Designing a minibinder against a DUF2867 domain-containing protein

The target is a DUF2867 domain-containing protein from Actinomycetes. Its site is a hydrophobic surface of helices and strands, bordered by loops rich in charged and polar side chains.

Target sequence: MTDKRAGTPHGDGPHGEGPGADGPSDGGPATGGPAGGGPAGGGPSALDGVIPTWDRRERHRLPVSADAGTVIRAAEELTWGEVPSFRRTMAAAGMGRVRFSRERPVLSMFLDNGFRMLHRSEDQLVVGGIERISRKQPIVAMGEEPAAEFRDFEAPSHILIAFDFRYADGVLTTETRVRCTDAKARRLFGAYWFVIRPGSGAIRHIWLRGIRRRVLRGQDGLQSGAR

Starting minibinder, 92 residues: DDDDLLDSLEELASSSSYSFFPQDPFRSFLDAARGFFSDPDSFSPEEARRLEADAAFYILLEPFGPGPYGIRLFQLYLRVRRRVRRYLRRRR

Co-folded model of the target and the binder:
């Protein structure tokens, strides 16, 4: 069943994860995944609605106990100052050549560089961009309907990249999907993906932990006294 | 093509919307890469090694990859690494 990727018979709450994503090949052929737009709470994701087929996929998840709006707002607002282990590692590797604005949202790295918010709701957000392989202008400029433009994009020699943060049943999930529009793009991206995959996974985990930390700080403020 | 790759990355460096990269150091790196591709003998071995290290470093500036320019940075790194290693081999 396709619901395996969405955390099917999820083991609710604090005693651990339910079975992981299930389904007939969640990272399978170009026609993978069922149609988007299903009901919330384990149904199809907004990510399914904008990139229902992919060549590459990566998913990470982390338990967070809070209301969905608070979790997704934290994902949207998380700043570089709130992920100091990542910021320090990058600064050390660059030997002082790189400065990160502590106050700037992590998501602005994408949104200020040609990626667009494709979906934003109470329980999920989706960010995506379209990269040209063979042109000087590397990112396709999307107009007033970016979700539809992204979903319907088919021109050859492009790479579509989208990722989400989605909250359901006490679990924050992030998933990245990549669809290449021709064989040349697919081969080039495959080589790149192989190199970045371990670092990308580590960074995604750090990102999720930063979001959770921000959520928990906000809850401490609401629970007056004990802190 | 080396020139097309560098031109696309220079567009990134010139864009105010890609503020993640510090512009002056990144533009200096791209200028150095273009100079090395054009005239490798004008570089010292230490400068060539630094160029390769810088190219590898900029792949890591796509920390949430895949990101806006990561595949182009990866291509540049492969080309820099290949040419630097050939250059150093010739001088031993």
């Amino acid at each position: 069943m396709t619901d395996k990727r969405a955390g099917t018979p999820h083991g609710d709450g604090p005693h651990g994860e339910g079975p992981g994503a299930d389904g007939p090949s969640d990272g399978g052929p170009a026609t993978g995944g069922p149609a988007g737009g299903g009901p919330a709470g384990g149904g199809p994701s907004a990510l399914d609605g904008v990139i229902p087929t992919w060549d590459r996929r990566e998913r990470h998840r982390l338990p967070v106990s809070a209301d969905a709006g608070t979790v997704i707002r934290a994902a949207e607002e998380l700043t570089w100052g709130e992920v100091p282990s990542f910021r320090r590692t990058m600064a050390a590797a660059g030997m002082g050549r790189v400065r990160f604005s502590r106050e700037r949202p992590v998501l602005s790295m994408f949104l200020d560089n040609g990626f667009r918010m494709l979906h934003r709701s109470e329980d999920q957000l989706v960010v995506g961009g379209i990269e040209r392989i063979s042109r000087k202008q590397p990112i396709v400029a999307m107009g007033e309907e970016p979700a539809a433009e992204f979903r319907d994009f088919e021109a050859p020699s492009h790479i579509l990249i989208a990722f989400d943060f989605r909250y359901a049943d006490g679990v924050l999930t992030t998933e990245t999907r990549v669809r290449c529009t021709d064989a040349k793009a697919r081969r080039l991206f495959g080589a790149y993906w192989f190199v970045i995959r371990p670092g990308s996974g580590a960074i995604r985990h750090i990102w999720l932990r930063g979001i959770r930390r921000r959520v928990l700080r906000g809850q401490d403020g609401l629970q007056s006294g004990a802190r | 093509d080396d020139d097309d790759l560098l031109d696309s990355l220079e567009e990134l460096a010139s864009s105010s919307s890609y503020s993640f990269f510090p512009q002056d150091p990144f533009r200096s790196f791209l200028d150095a890469a273009r100079g090395f591709f054009s005239d490798p003998d004008s570089f010292s071995p230490e400068e060539a090694r630094r160029l390769e290290a810088d190219a590898a470093f900029y792949i890591l500036l796509e920390p949430f990859g895949p990101g806006p320019y990561g595949i182009r940075l990866f291509q540049l790194y492969l080309r820099v690494r290949r040419r630097v290693r050939r250059y150093l081999r010739r001088r031993r």

Initially, the binder loop carrying Pro63, Phe64, Pro66 and Pro68 lies on the hydrophobic surface, flanked by helices 3 and 4, while the loop from Ser17 to Pro22 follows the border. All structures here are models, and the effects on binding are computed estimates that no experiment has tested.

Mutant 1 combines P68V, Y69K and I71L, and its predicted affinity is lower than the start's. In the starting binder, loop residue Pro68 rests against target Phe110, Asn113 and Phe115, and Ile71 in helix 4 meets target Leu188, Phe189 and Tyr192. The mutant cannot be placed reliably, so the cause is unclear. The start remains the current lead.

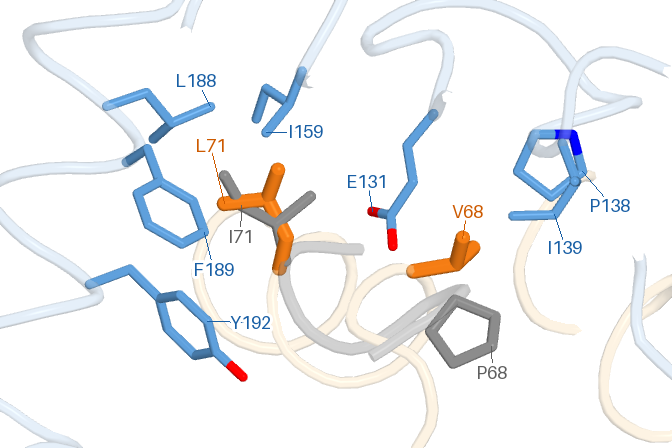
P68V and I71L near target Leu188, Phe189 and Tyr192, with old side chains gray, new ones orange and target residues blue. These views use one predicted model apiece and draw its polar contacts as dashes; a bond that most other predictions lack is treated as absent in the text.

Mutant 2 carries P22D, E62D and P66Y, all in loops. Computed binding goes up sharply, making it the current lead. Binder Tyr66 keeps proline's partners, reaches target Val178, Ile196 and Arg204, and hydrogen bonds to Glu58. Binder Asp22 trades contact with target Val98 for a backbone hydrogen bond with Arg97 and a salt bridge with Arg99. Position 62 stays marginal. Better pocket filling and charge pairing may both contribute.

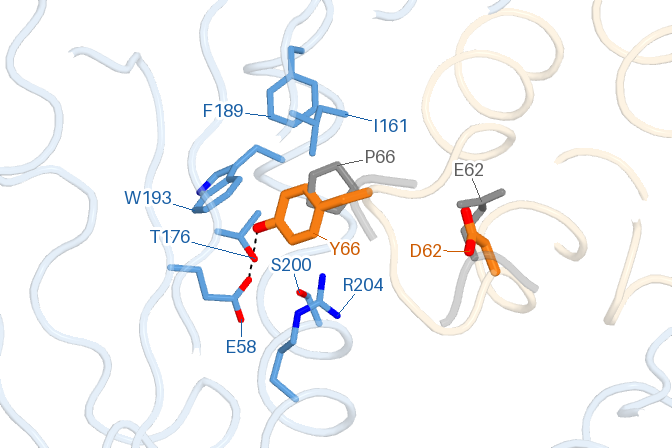
P66Y and E62D, with target Glu58, Ile161, Phe189 and Trp193.

Mutant 3, with S19D, Q23E, S38D and F57L, is predicted to stabilize the complex and becomes the current lead. Binder loop residue Asp19 hydrogen bonds to target Ser101, which serine only grazed, a plausible source of the gain. Leu57 in binder helix 3 keeps target Arg97 but loses Gly94. The helix 2 substitutions, at 23 and 38, make no lasting contact.

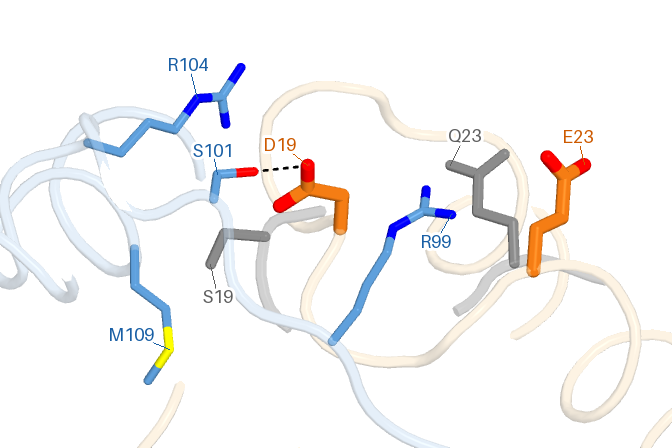
S19D and Q23E, with target Arg99, Ser101 and Arg104.

Mutant 4 introduces F20V, R72S and F74Y, and predicted affinity is much lower. Its placement is uncertain. In the current lead, Phe20 lies against target Phe100, and Arg72 reaches from helix 4 to the backbone of target Arg132 and Arg135. The shorter replacements may not span those gaps.

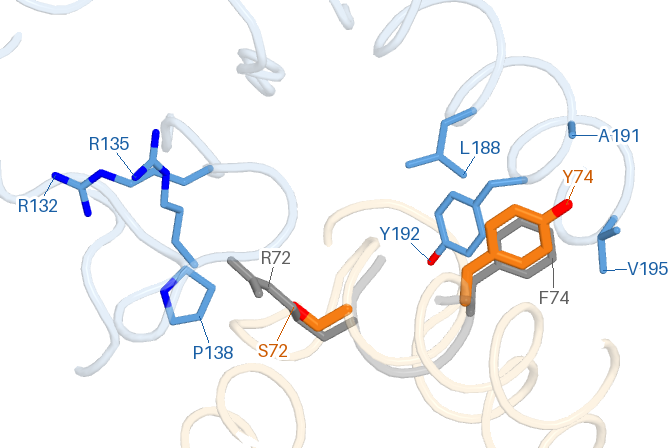
F74Y and R72S, with target Arg132, Arg135 and Tyr192.

With S17K, I59L and Y66F, mutant 5 leaves computed binding about unchanged and is not kept. Binder Phe66 loses the bond to target Glu58 but retains the ring's other contacts, suggesting that the ring matters more than the hydroxyl. Compensation is possible, since Leu59 in binder helix 3 gains target Tyr192 while loop residue Lys17 loses some of serine's hydrogen bonds.

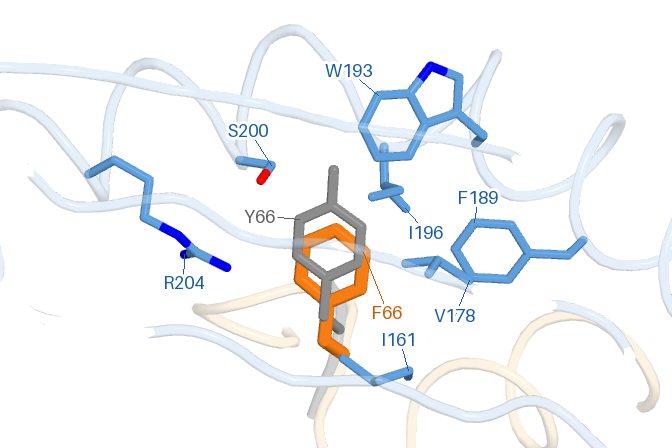
Y66F among target Ile161, Val178, Phe189 and Trp193.

Mutant 6 has Y18S, G67L and F74Y, which together are predicted to destabilize the complex strongly. Binder loop residue 18 loses target Met109 and Asn113, and neighboring backbone hydrogen bonds disappear. Binder Leu67 gains target Met109 and Phe110, and binder Tyr74 adds target Val195, apparently too little to offset the loosened loop.

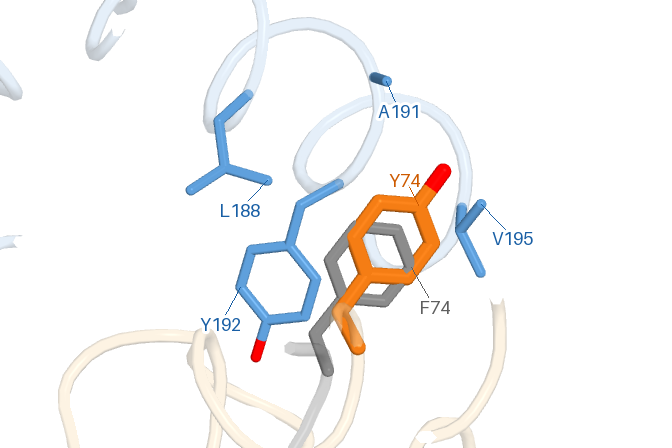
F74Y beside target Leu188, Ala191, Tyr192 and Val195.

For mutant 7, with D19E, L61W and Y66F, computed binding goes down steeply. Binder Glu19 keeps the charge but loses the bond to target Ser101. Trp61 in binder helix 3 gives up leucine's contacts with target Met90, Ala93 and Gly94, perhaps through excess bulk. These are likelier causes than Y66F, which seemed tolerated in mutant 5.

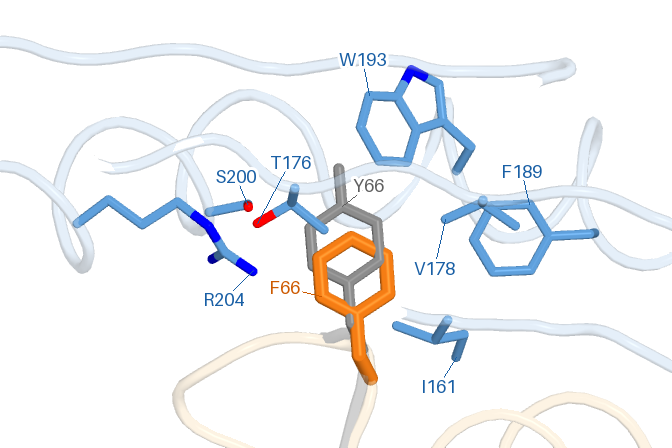
Y66F with target Thr176, Phe189, Trp193 and Arg204.

Mutant 8 brings L57R, L60M and G65H, and predicted affinity is lower. Binder residue 57 shifts from target Arg97 to Met95, possibly through charge repulsion, while binder Met60 stays peripheral. In the binder loop, His65 adds contact with target Ile196, Gly199 and Ser200, but may strain a turn suited to glycine.

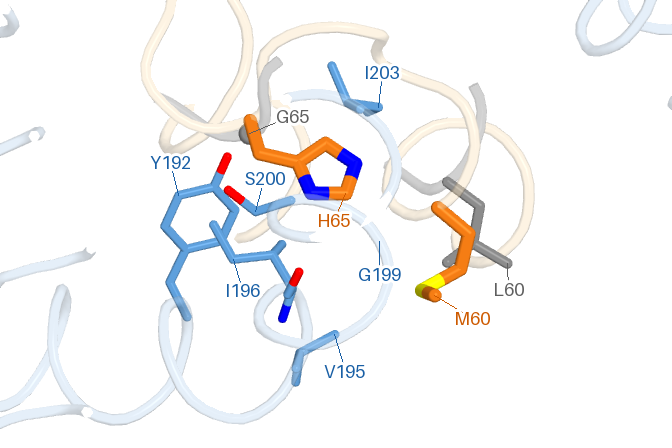
G65H and L60M near target Tyr192, Ile196 and Ser200.

In mutant 9, D4E, S8W and S17Q are predicted to destabilize the complex. Binder Gln17 loses serine's hydrogen bonds to target Arg104, Asp112 and Asn113, which may explain the decline. In binder helix 1, Glu4 slips from target Lys136 while Trp8 gains target Pro138.

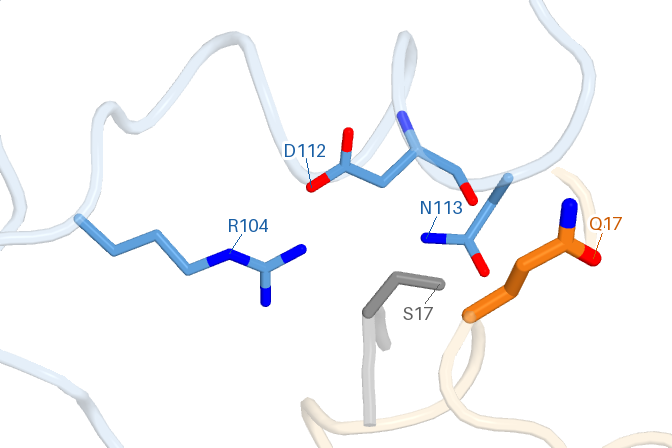
S17Q beside target Arg104, Asp112 and Asn113.

Mutant 10 combines P63R, Y66F and G70D. Computed binding goes far down, and no reliable arrangement emerges. The current lead's loop residue Pro63 nestles against target Trp80, Phe86 and Met109, and its Gly70 in helix 4 skims target Tyr192. Charges probably suit these nonpolar surroundings poorly.

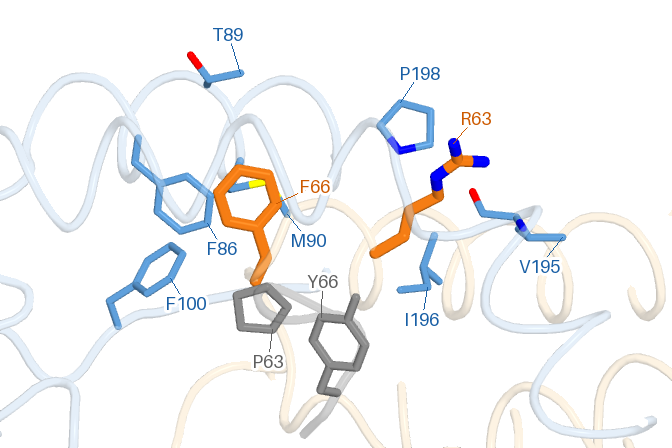
Y66F and P63R laid onto the earlier design's pose, with target Phe86, Met90 and Ile196.

Mutant 11 carries A56R, I59F and D62V. Predicted affinity is higher, and it becomes the current lead. Binder Phe59 covers target Tyr192, Val195 and Ile196, a patch that isoleucine scarcely reached. Binder Arg56 and Val62 make no steady contact, so the larger ring is the likeliest contributor, though it is not tested alone.

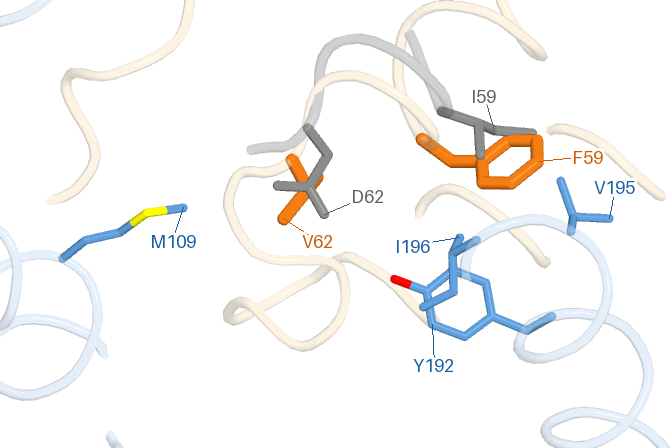
I59F and D62V, with target Tyr192, Val195 and Ile196.

With F20L, D54N, G70T and F74L, mutant 12 has much lower predicted affinity. Its pose is unresolved, leaving any explanation tentative. It removes the binder rings facing target Phe100 and Tyr192, along with the helix 3 charge that pairs binder Asp54 with target Arg97.

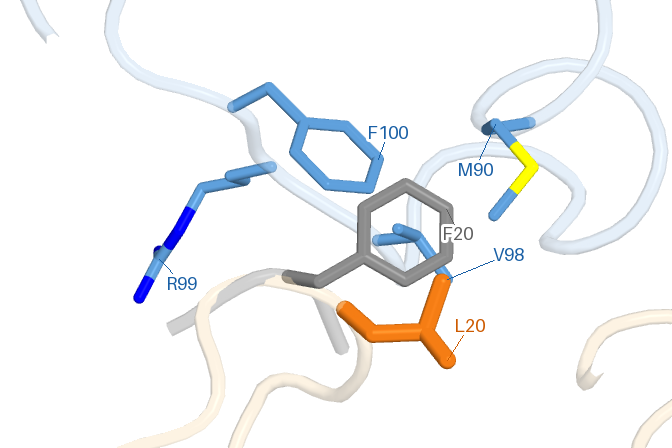
F20L near target Met90, Val98, Arg99 and Phe100.

Mutant 13 introduces E11L, D19S, E23D and P68F, and computed binding goes down sharply. Binder Ser19 loses the hydrogen bond to target Ser101 and the salt bridge to Arg104 that aspartate makes in the current lead. Binder Phe68 leaves target Met109 and Phe110 for a patch around Ile130, perhaps displacing binder Ser17 from target Asn113. Binder Leu11 gains target Lys136, and position 23 stays marginal.

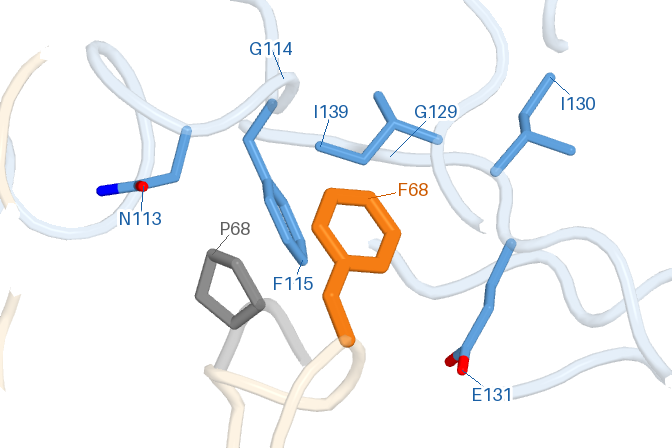
P68F among target Asn113, Phe115, Ile130 and Ile139.

Mutant 14, with D4S, D19N and R72I, is predicted to destabilize the complex greatly. Neutral binder Asn19 loses the links to target Ser101 and Arg104. Binder Ile72 still touches target Pro138 but cannot supply arginine's hydrogen bonds, and binder Ser4 only brushes target Lys136. Lost polar anchoring is the probable cause.

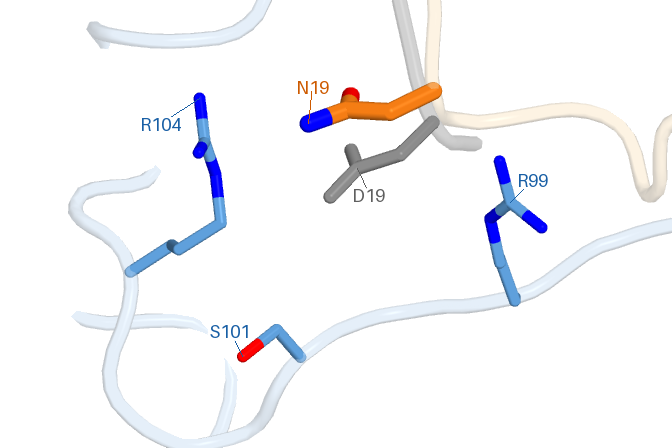
D19N beside target Arg99, Ser101 and Arg104.

Mutant 15 has Y69G, Q75R and L78N, and predicted affinity is far lower. Removing the binder's loop residue Tyr69 uncovers target Pro138 and Ile139, which a new backbone bond to target Glu131 seems not to repay. In binder helix 4, Arg75 loses glutamine's hydrogen bond to target Ile133, and Asn78 has no steady partner.

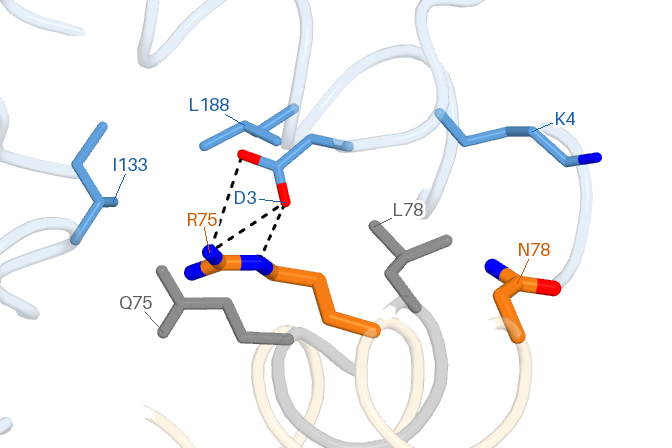
Q75R and L78N, with target Ile133 and Leu188.

In mutant 16, P63Y, G67F, G70S and R72N send computed binding far down. Binder Tyr63 abandons target Trp80, Phe86 and Met109 for Ile196, and binder Phe64 loses target Trp80 and Val106, suggesting an unseated loop. Binder Phe67 adds little, although Ser70 and Asn72 both find hydrogen bonds to the target.

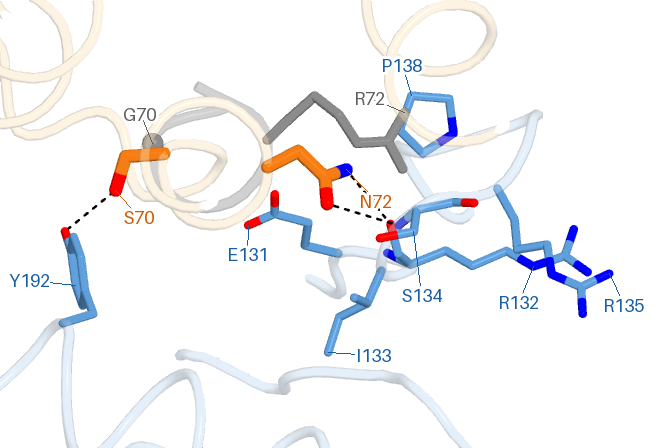
R72N and G70S near target Glu131, Arg132, Ser134 and Tyr192.

Mutant 17 combines S17N, Y69F and I71K. Predicted affinity is much lower, with no dependable pose. The current lead's Ile71 sits among target Ile159, Leu188, Phe189 and Tyr192, where burying lysine could be costly despite nearby Glu131. Replacing binder Ser17 may also disturb its hydrogen bonds.

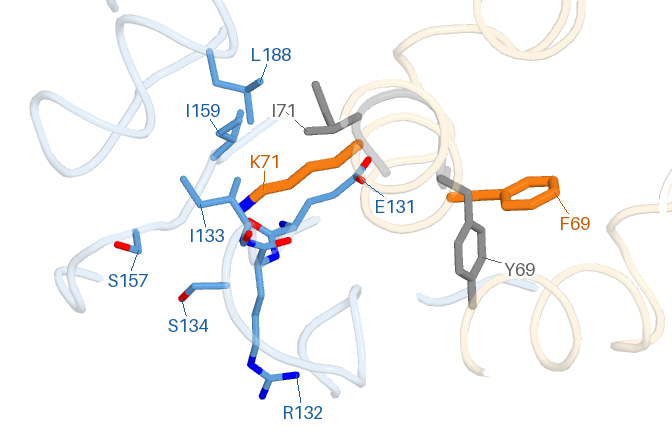
I71K and Y69F laid onto the earlier design's pose, with target Glu131, Ile159 and Leu188.

The best design overall is mutant 11, whose predicted affinity is far higher than the start's. It accumulates S19D, P22D, Q23E, S38D, A56R, F57L, I59F, E62V and P66Y.

Final sequence: DDDDLLDSLEELASSSSYDFFDEDPFRSFLDAARGFFDDPDSFSPEEARRLEADARLYFLLVPFGYGPYGIRLFQLYLRVRRRVRRYLRRRR

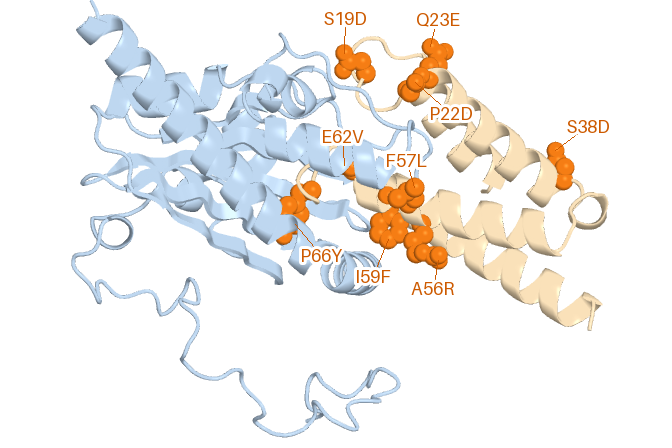
The final complex, with the target pale blue, the binder pale orange and side chains that differ from the start as orange spheres.

The predictions favor a hydrophobic center with polar anchors around it, though each position's role is inferred from grouped substitutions. At the center, they favor aromatic binder residues at 66, in the pocket lined by target Phe189 and Trp193, and at 59, against target Val195 and Ile196. Binder Leu61, Pro63, Phe64, Pro68, Tyr69, Ile71 and Phe74 complete that surface. At the border, they favor aspartates at binder positions 19, 22 and 54, facing target Arg104, Arg99 and Arg97. Rings at binder positions 18 and 20, and hydrogen bonds from binder Ser17, Arg72 and Gln75, support them. The predictions disfavor new charges in the center, extra bulk at binder positions 61, 63 and 68, replacement of the glycines at 65, 67 and 70, and loss of Asp19 or Arg72, even when new contacts appear elsewhere.